The binder covers a mostly helical, charge-rich surface on a sigma-70 family RNA polymerase sigma factor from Eubacteriales. It is a 65-residue minibinder that approaches with two helices. All structures and binding outcomes here come from a predictive model, not from measurement.

Target, possibly a single domain: MIELDIKNDYIAKARIYVEEEGNKVKRLDALKIDLDILKQDLEGRRARELTGNSTSRNIKGIDDLILSREYEIEVLENEIQDLENDKKRFENILNRLEDGPKAVIETRYIYNKRYNRIDTYEQIAEKLNMSEASVKRYDRWGLKEIAYIKYGMMAVKK

Starting binder, the first running best: SDEELAEIQAAVDDLSDRLENAFFGLRTYFEENGLDNPETQALLAEIFQAIPAFLARIDEAIEAQ

Here is the predicted structure of the unmutated complex.
């Protein structure tokens, strides 16, 4: 197996990128839930407005709330679209990795489900049934491949 | 000598990996000890974003030999 000779600063840049993209995936999942809740709440308010009597039309606060929710939904939909695009680019990069490095990177930076947190080599080794030495090697190997994909020859030592 | 440069480079590669993992340990320590507030989060993010520049300076110093 031939390991790329990548500059350490570019390995660190790749690690920052992978953690940031992993956080975006977690945020995307959370925003989809928030969007569903807002849409259900808005549908319930519209249903009450349509079935309510004329006296409910004198409550200005309800109309303002509906408009506020519509704006929130639009903002969320736009952010979700942007995050979906980022996720697609990130997945395309990850799909170019070898299987071992891909599994370790995904487990360490994405599947932990917590913002700004990654698993230790020991935790990954337990989850994937491999040695800590293999996990460490696959982590660095995956980040080297990502660095090359993102930065090209700029990342390569001499 | 070429052997000395290779040994230094291997040590720097190991140092860089240890540095990044020490940073993750520091983040975990802050979270576990209730120090995970906006100010400490901003500081940790600043440190994390600075690691590539730090490693680039080390590589530059080695190449100047």
């Amino acid at each position: 197996m031939i390991e790329l000779d990548i500059k350490n600063d570019y390995i660190a840049k790749a690690r920052i990128y992978v953690e940031e993209e992993g956080n975006k995936v977690k945020r995307l999942d959370a925003l989809k839930i928030d969007l569903d809740i807002l849409k259900q709440d808005l549908e319930g308010r519209r249903a009450r407005e349509l079935t309510g009597n004329s006296t409910s039309r004198n409550i200005k606060g309800i109309d303002d709330l509906i408009l506020s929710r519509e704006y929130e939904i639009e903002v969320l939909e736009n952010e979700i679209q942007d995050l979906e695009n980022d996720k697609k680019r990130f997945e395309n990069i990850l799909n170019r990795l070898e299987d071992g490095p891909k599994a370790v990177i995904e487990t360490r930076y994405i599947y932990n489900k917590r913002y700004n947190r990654i698993d230790t080599y020991e935790q990954i080794a337990e989850k994937l049934n491999m040695s800590e030495a293999s996990v460490k090697r696959y982590d660095r190997w995956g980040l080297k491949e990502i660095a090359y994909i993102k930065y090209g020859m700029m990342a390569v030592k001499k | 000598s070429d052997e000395e440069l290779a040994e230094i480079q291997a040590a720097v590669d190991d140092l860089s990996d240890r540095l990044e993992n020490a940073f993750f340990g520091l983040r975990t320590y802050f979270e576990e000890n209730g120090l995970d507030n906006p100010e400490t989060q901003a500081l940790l993010a600043e440190i994390f974003q600075a690691i590539p520049a730090f490693l680039a300076r080390i590589d530059e110093a080695i190449e100047a030999q």

## Variant 1

What do leucine in place of Phe48 and phenylalanine in place of Leu55 do on binder helix 2?

Prediction: The pair is deleterious. Phe48 originally rests against target Ile16 and Glu19, and Leu55 against target Asn8 and Asp9. The model cannot place the variant reliably, so the cause is unclear.

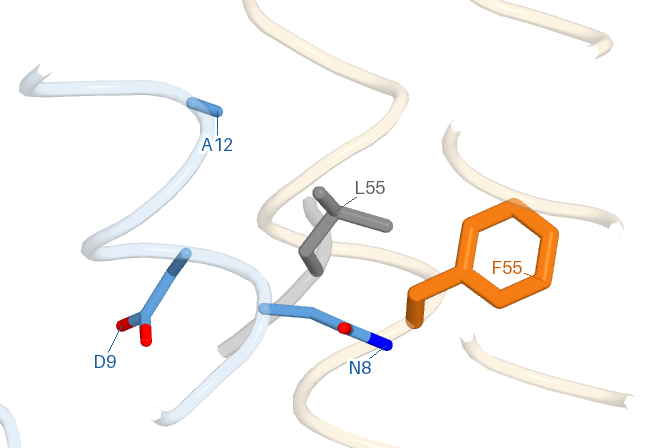
Phenylalanine in place of Leu55 near target Asn8, Asp9 and Ala12, with the old side chain gray, the new orange and target residues blue. Each close-up shows one of several predicted models, with close polar atoms joined by dashes; a bond that most other predictions lack is treated as absent in the text.

## Variant 2

How does helix 1 take tryptophan in place of Asp13, tyrosine in place of Ser16 and serine in place of Arg27?

Prediction: Affinity is expected to fall sharply. Asp13 and Ser16 hydrogen-bond to target Asn8, while Arg27 pairs with target Glu19. No dependable pose emerges; bulky rings may crowd this polar patch.

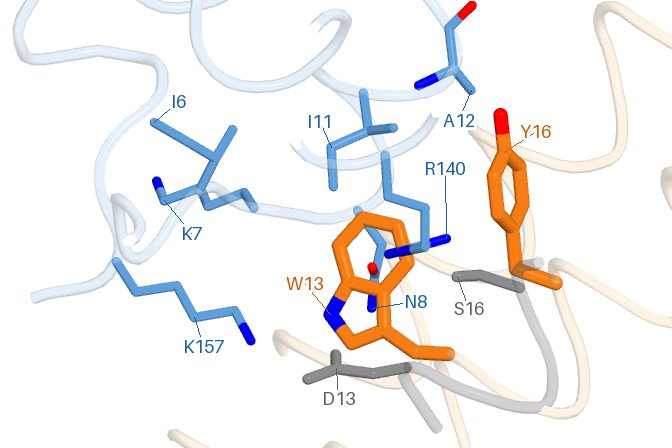
Tryptophan 13 and tyrosine 16 overlaid on the earlier pose, near target Asn8, Arg140 and Lys157.

## Variant 3

What about glutamate in place of both Asp13 and Phe24, with isoleucine in place of Arg27?

Prediction: The model rates binding less likely. The mutations remove a ring lying against target Arg15 and Ile118, along with Arg27's positive charge. Any new contacts are uncertain.

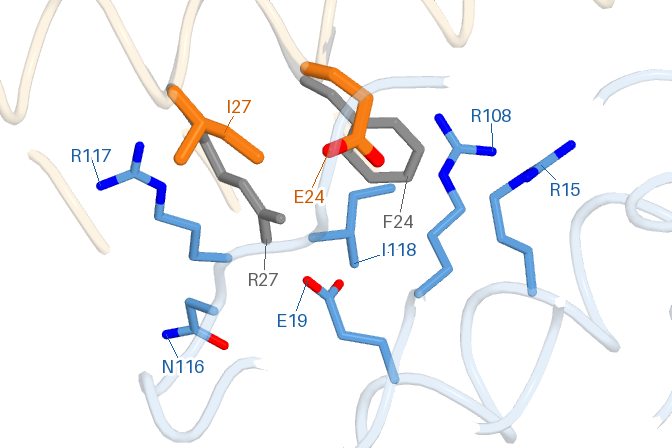
Glutamate 24 and isoleucine 27 overlaid on the earlier pose, near target Arg15, Glu19 and Ile118.

## Variant 4

Next come serine in place of Glu20, tyrosine in place of Phe24 and valine in place of Pro52. What follows?

Prediction: The combination is damaging. Serine cannot keep Glu20's salt bridge to target Arg15, and valine alters helix 2 where it meets target Ala12 and Lys13. Without a trustworthy pose, neither can be blamed.

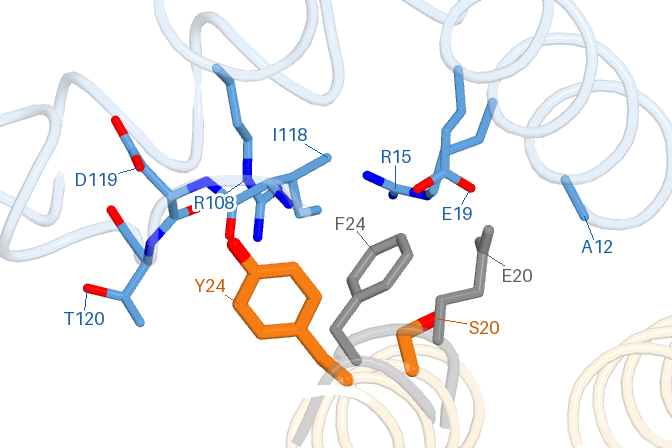
Tyrosine 24 and serine 20 overlaid on the earlier pose, near target Ala12, Arg15 and Ile118.

## Variant 5

How do valine in place of Glu20, alanine in place of Gly25 and serine in place of Thr40 fare?

Prediction: They are beneficial, and this becomes the running best. Val20 trades the salt bridge for nonpolar contact with target Arg15 and Ile16, which plausibly suits Ile16 and the arginine's carbon stem. Positions 25 and 40 make no lasting contact, though alanine may steady helix 1. The binder resettles, with Asp13 leaving target Asn8 and Lys157 for Arg140.

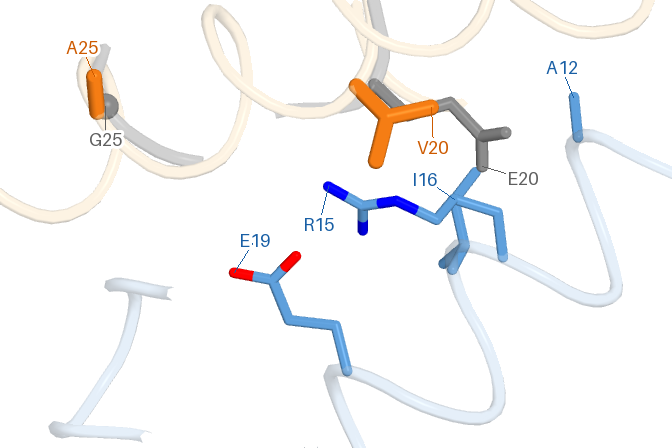
Valine 20 and alanine 25 with target Arg15 and Ile16, the old binder overlaid on the new pose.

## Variant 6

What happens with isoleucine in place of Phe24 and aspartate in place of Pro52?

Prediction: This is strongly deleterious. In the running best, Phe24 covers target Ile16, Glu19 and Glu20, and Pro52 touches target Lys13. The variant's placement is unresolved, but losing the ring's broad face may be costly.

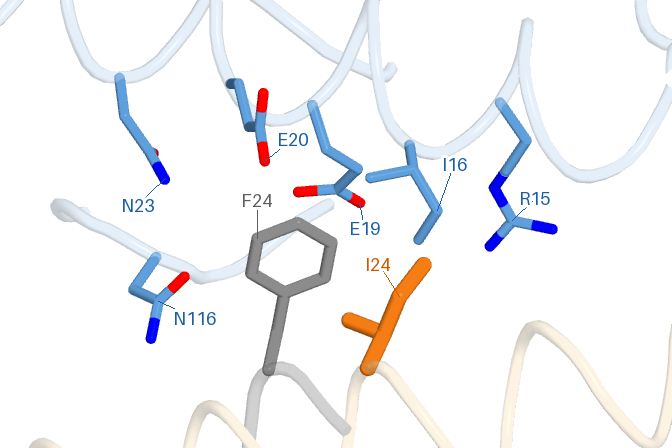
Isoleucine in place of Phe24, near target Ile16, Glu19 and Glu20.

## Variant 7

And glutamate in place of Ala10, with isoleucine in place of Pro52?

Prediction: Affinity is expected to rise, and both mutations carry forward. Glu10 on helix 1 adds a salt bridge to target Arg140, as does the unchanged binder Asp14. Ile52 keeps proline's contact with target Lys13 and may make a more regular helix. Either mutation could be responsible.

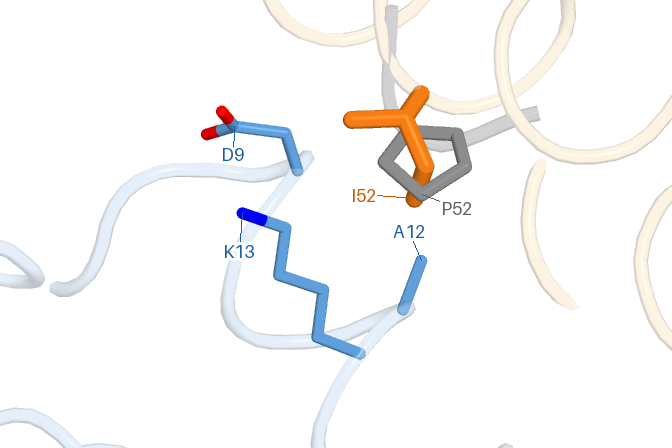
Isoleucine in place of Pro52, near target Asp9, Ala12 and Lys13.

## Variant 8

What comes of proline in place of Glu10, glutamate in place of Ile52 and threonine in place of Asp59?

Prediction: Binding is much less likely, by the model, which finds no convincing pose. Proline cannot pair with target Arg140 and may distort helix 1. Threonine lacks the charge that links Asp59, on helix 2, to target Lys157.

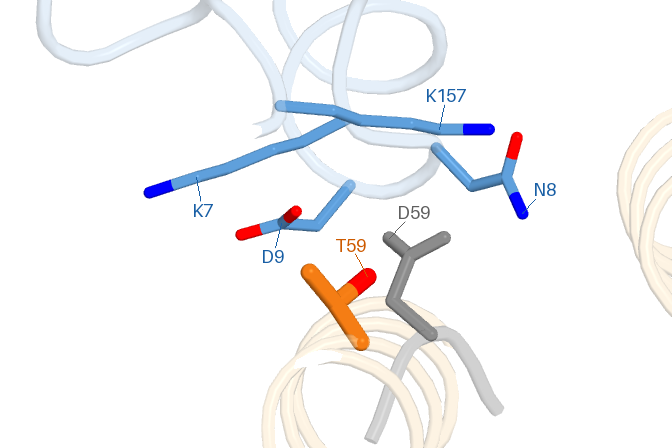
Threonine in place of Asp59, near target Asn8, Asp9 and Lys157.

## Variant 9

How does helix 2 respond to histidine in place of Leu55, tyrosine in place of Ala56 and serine in place of Asp59?

Prediction: The set is highly damaging. The binder moves, and position 56 swaps target Asp9 for Ile11 and Ala12. His55 and Ser59 let go of target Asn8, and Glu10 loses target Arg140, apparently outweighing the new packing.

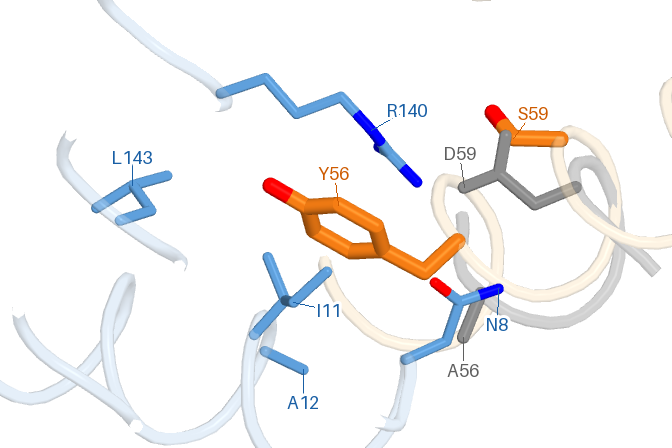
Tyrosine 56 and serine 59 with target Asn8, Ile11 and Ala12, the old binder overlaid on the new pose.

## Variant 10

What do phenylalanine in place of Gln9 and tyrosine in place of Phe24 bring to helix 1?

Prediction: A large drop in affinity is expected. Phenylalanine cannot make Gln9's hydrogen bonds to target Asn8 and Lys157. Tyrosine adds a hydroxyl near target Ile16, but the pose is too uncertain to judge it.

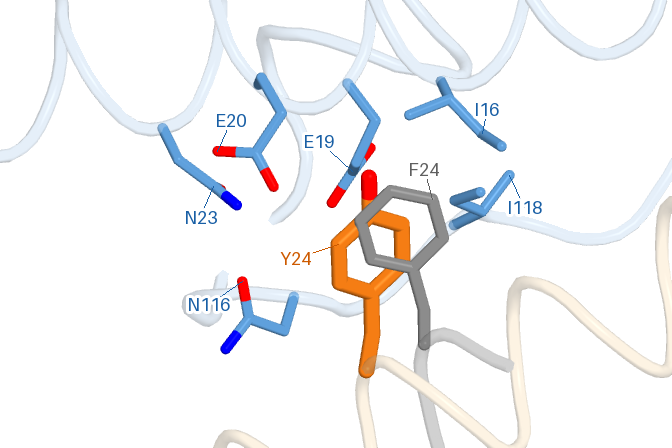
Tyrosine in place of Phe24, near target Ile16, Glu19 and Glu20.

## Variant 11

What is the effect of aspartate in place of Asn21 and serine in place of Thr28, both on helix 1?

Prediction: It is deleterious. Asn21's hydrogen bond to target Arg15 becomes a salt bridge, but the new charge sits near target Glu19, which may repel it. Ser28 touches target Asn116 without threonine's hydrogen bond, and binder Asp14 loses target Arg140.

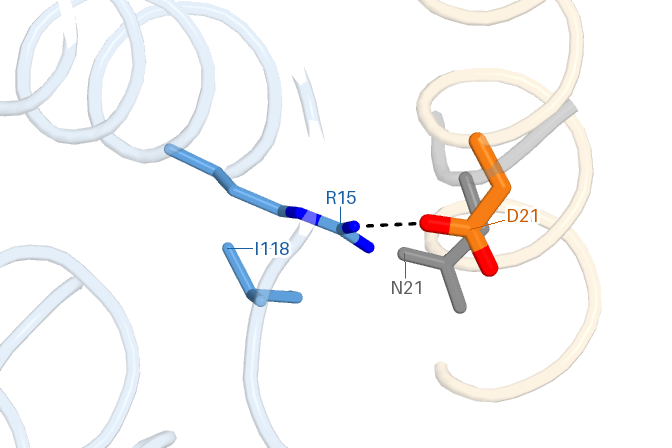
Aspartate in place of Asn21, near target Arg15 and Ile118.

## Variant 12

Consider alanine in place of Asn21, phenylalanine in place of Tyr29 and phenylalanine in place of Leu55. What results?

Prediction: The trio is advantageous and becomes the running best. Phe55 keeps leucine's contacts with target Asn8 and Asp9 and also reaches Ala12. Ala21 releases target Arg15, which binder Ser16 now hydrogen-bonds, while position 29 stays off the interface. Phe55 also appears in variant 1, so its value may depend on the accompanying mutations.

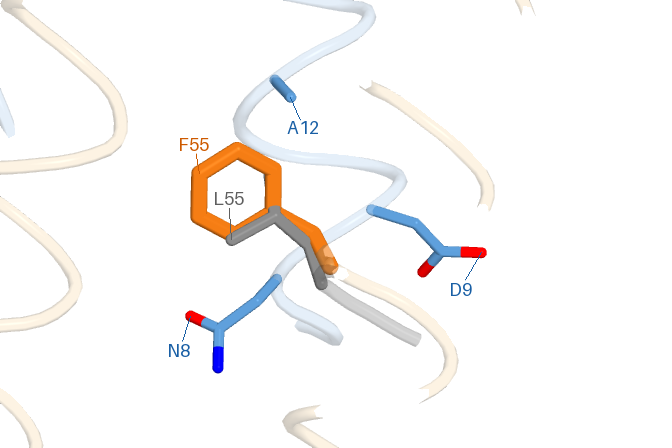
Phenylalanine in place of Leu55, near target Asn8, Asp9 and Ala12.

## Variant 13

What about asparagine in place of Asp13, glutamine in place of Glu32 and methionine in place of Phe48?

Prediction: Modelled binding is far less likely. The binder docks differently, with position 48 leaving target Ile16 for Glu98 and Trp141. Neutral Asn13 loses target Arg15 and Arg140, suggesting that the charge helps anchor helix 1. Position 32 has no steady contact either way.

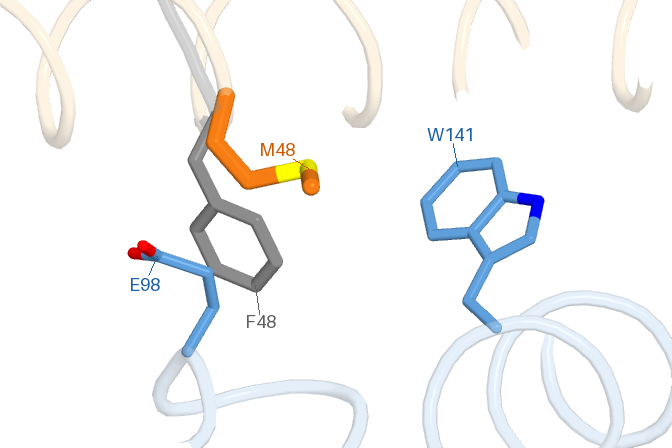
Methionine 48 with target Glu98 and Trp141, the old binder overlaid on the new pose.

## Variant 14

How do glutamate in place of both Gln9 and Asp17, and leucine in place of Ile52, work out?

Prediction: They are strongly damaging. Glu9 exchanges a hydrogen bond to target Asn8 for a salt bridge to Lys157. Glu17 keeps target Arg108 and Tyr121 but loses Arg15, and Leu52 retains isoleucine's partners. These modest changes do not explain so large a drop.

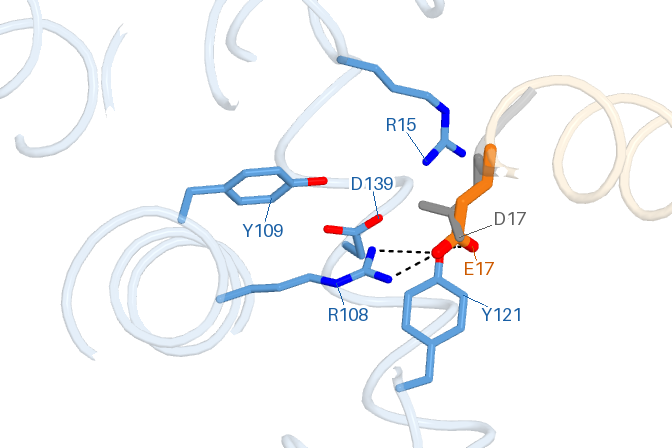
Glutamate in place of Asp17, near target Arg15, Arg108 and Tyr121.

## Variant 15

What follows from glutamate in place of Asp13 and proline in place of both Glu32 and Asp59?

Prediction: Affinity is expected to suffer greatly, and no reliable pose appears. Glu13 keeps the charge that pairs with target Arg140 but lengthens its reach. The prolines may disrupt both helices, and one removes Asp59's hydrogen bonds to target Asn8.

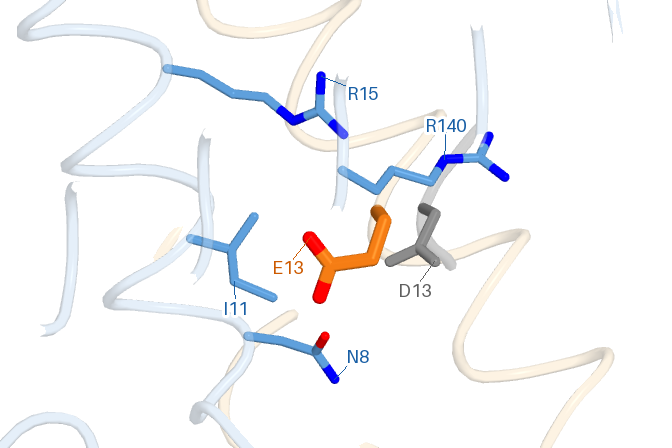
Glutamate 13 overlaid on the earlier pose, near target Arg15 and Arg140.

## Variant 16

What happens with arginine in place of Asp14, lysine in place of Asp17 and serine in place of Phe48?

Prediction: The result is severely deleterious. Asp14's salt bridge to target Arg140 and Asp17's to target Arg15 and Arg108 vanish, as does Phe48's contact with target Ile16. The binder slides, probably in part because positive charges now face a positive patch.

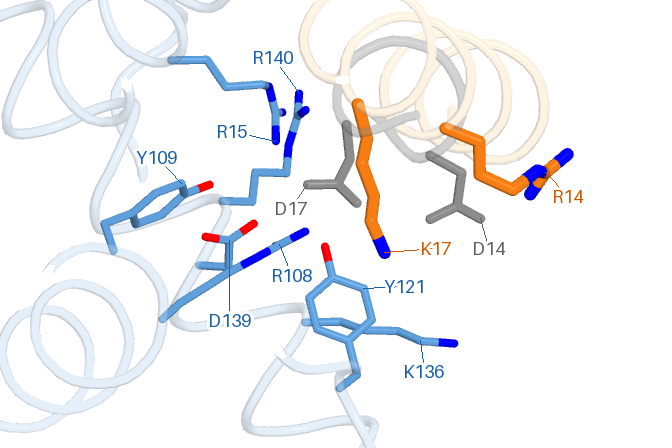
Lysine 17 and arginine 14, near target Arg15, Arg108 and Arg140.

## Variant 17

How does the binder take arginine in place of Gln9, aspartate in place of Glu32 and phenylalanine in place of Ile62?

Prediction: It is much less likely to bind, by the model. Gln9 hydrogen-bonds to target Asn8, which Ile62 on helix 2 only grazes. Larger side chains may crowd that spot, though the variant's position is uncertain.

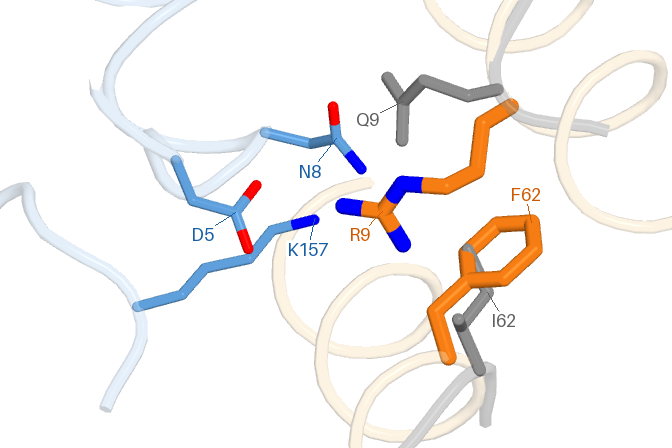
Arginine 9 and phenylalanine 62 overlaid on the earlier pose, near target Asp5, Asn8 and Lys157.

## Variant 18

What do aspartate in place of Ser16 and glycine in place of Thr28 do?

Prediction: The pair is very damaging. The binder shifts, and position 16 gives up its hydrogen bond to target Arg15 to merely brush Arg140. Glycine loses threonine's hold on target Asn116 and may loosen helix 1.

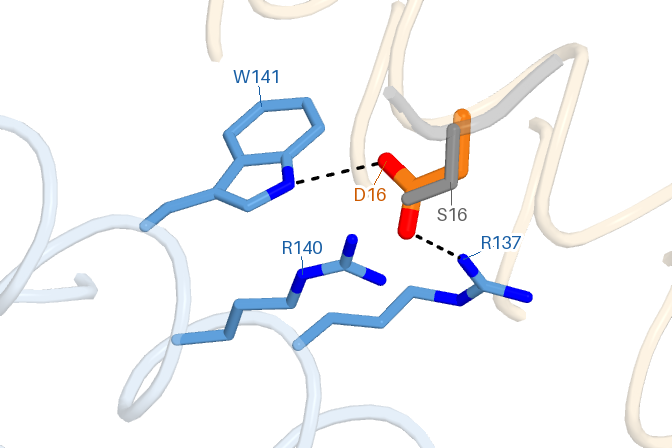
Aspartate 16 with target Arg137, Arg140 and Trp141, the old binder overlaid on the new pose.

## Variant 19

What comes of leucine in place of Asp13, methionine in place of Ile52 and valine in place of Phe55?

Prediction: Expected affinity falls steeply, with no credible pose. Leucine cannot pair with target Arg140, and methionine is more flexible than the isoleucine against target Ala12 and Lys13. Valine is probably too short to span target Asn8, Asp9 and Ala12.

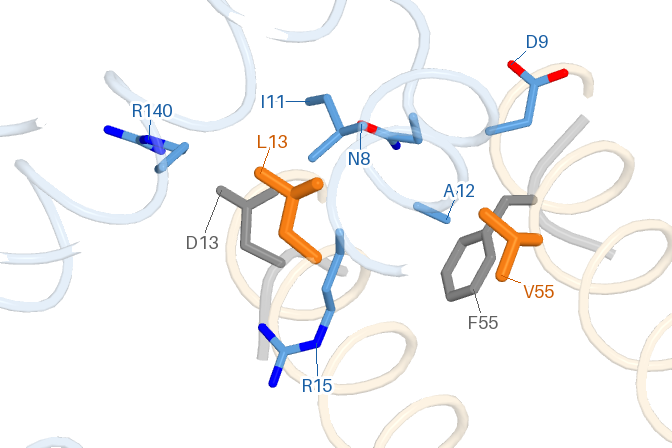
Leucine 13 and valine 55, near target Asn8, Ala12 and Arg140.

## What the target wants

The overall best is variant 12, which includes the mutations of variants 5 and 7. It has a confidently modelled interface and is predicted to be far more likely to bind than the start.

Final binder: SDEELAEIQEAVDDLSDRLVAAFFALRTFFEENGLDNPESQALLAEIFQAIIAFFARIDEAIEAQ

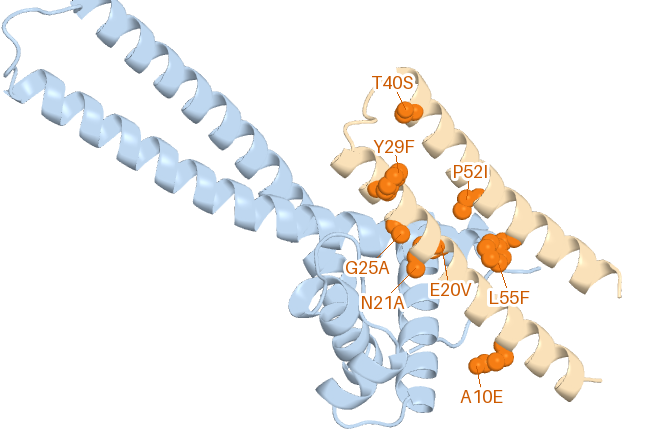
The final complex, target pale blue and binder pale orange, with side chains that differ from the start as orange spheres.

Because mutations always come in groups, preferences at single positions are inferences. On helix 1, the predictions favor acidic side chains facing the target's arginines: binder Glu10, Asp13 and Asp14 toward Arg140, and binder Asp17 toward Arg15 and Arg108.

They also favor hydrophobic cover along the target helix. Binder Val20, Phe24 and Phe48 surround target Ile16, while binder Ile52 and Phe55 meet target Ala12. Polar side chains complete the interface, with binder Gln9 and Asp59 holding target Asn8, binder Ser16 holding target Arg15, and binder Thr28 holding target Asn116.

The predictions argue against positive charge at binder positions 14 and 17, acids at 21 and 52, and new prolines in the helices. Every variant that replaces binder Asp13, Phe24, Phe48 or Asp59 fares worse in the model, even when the replacement is chemically similar.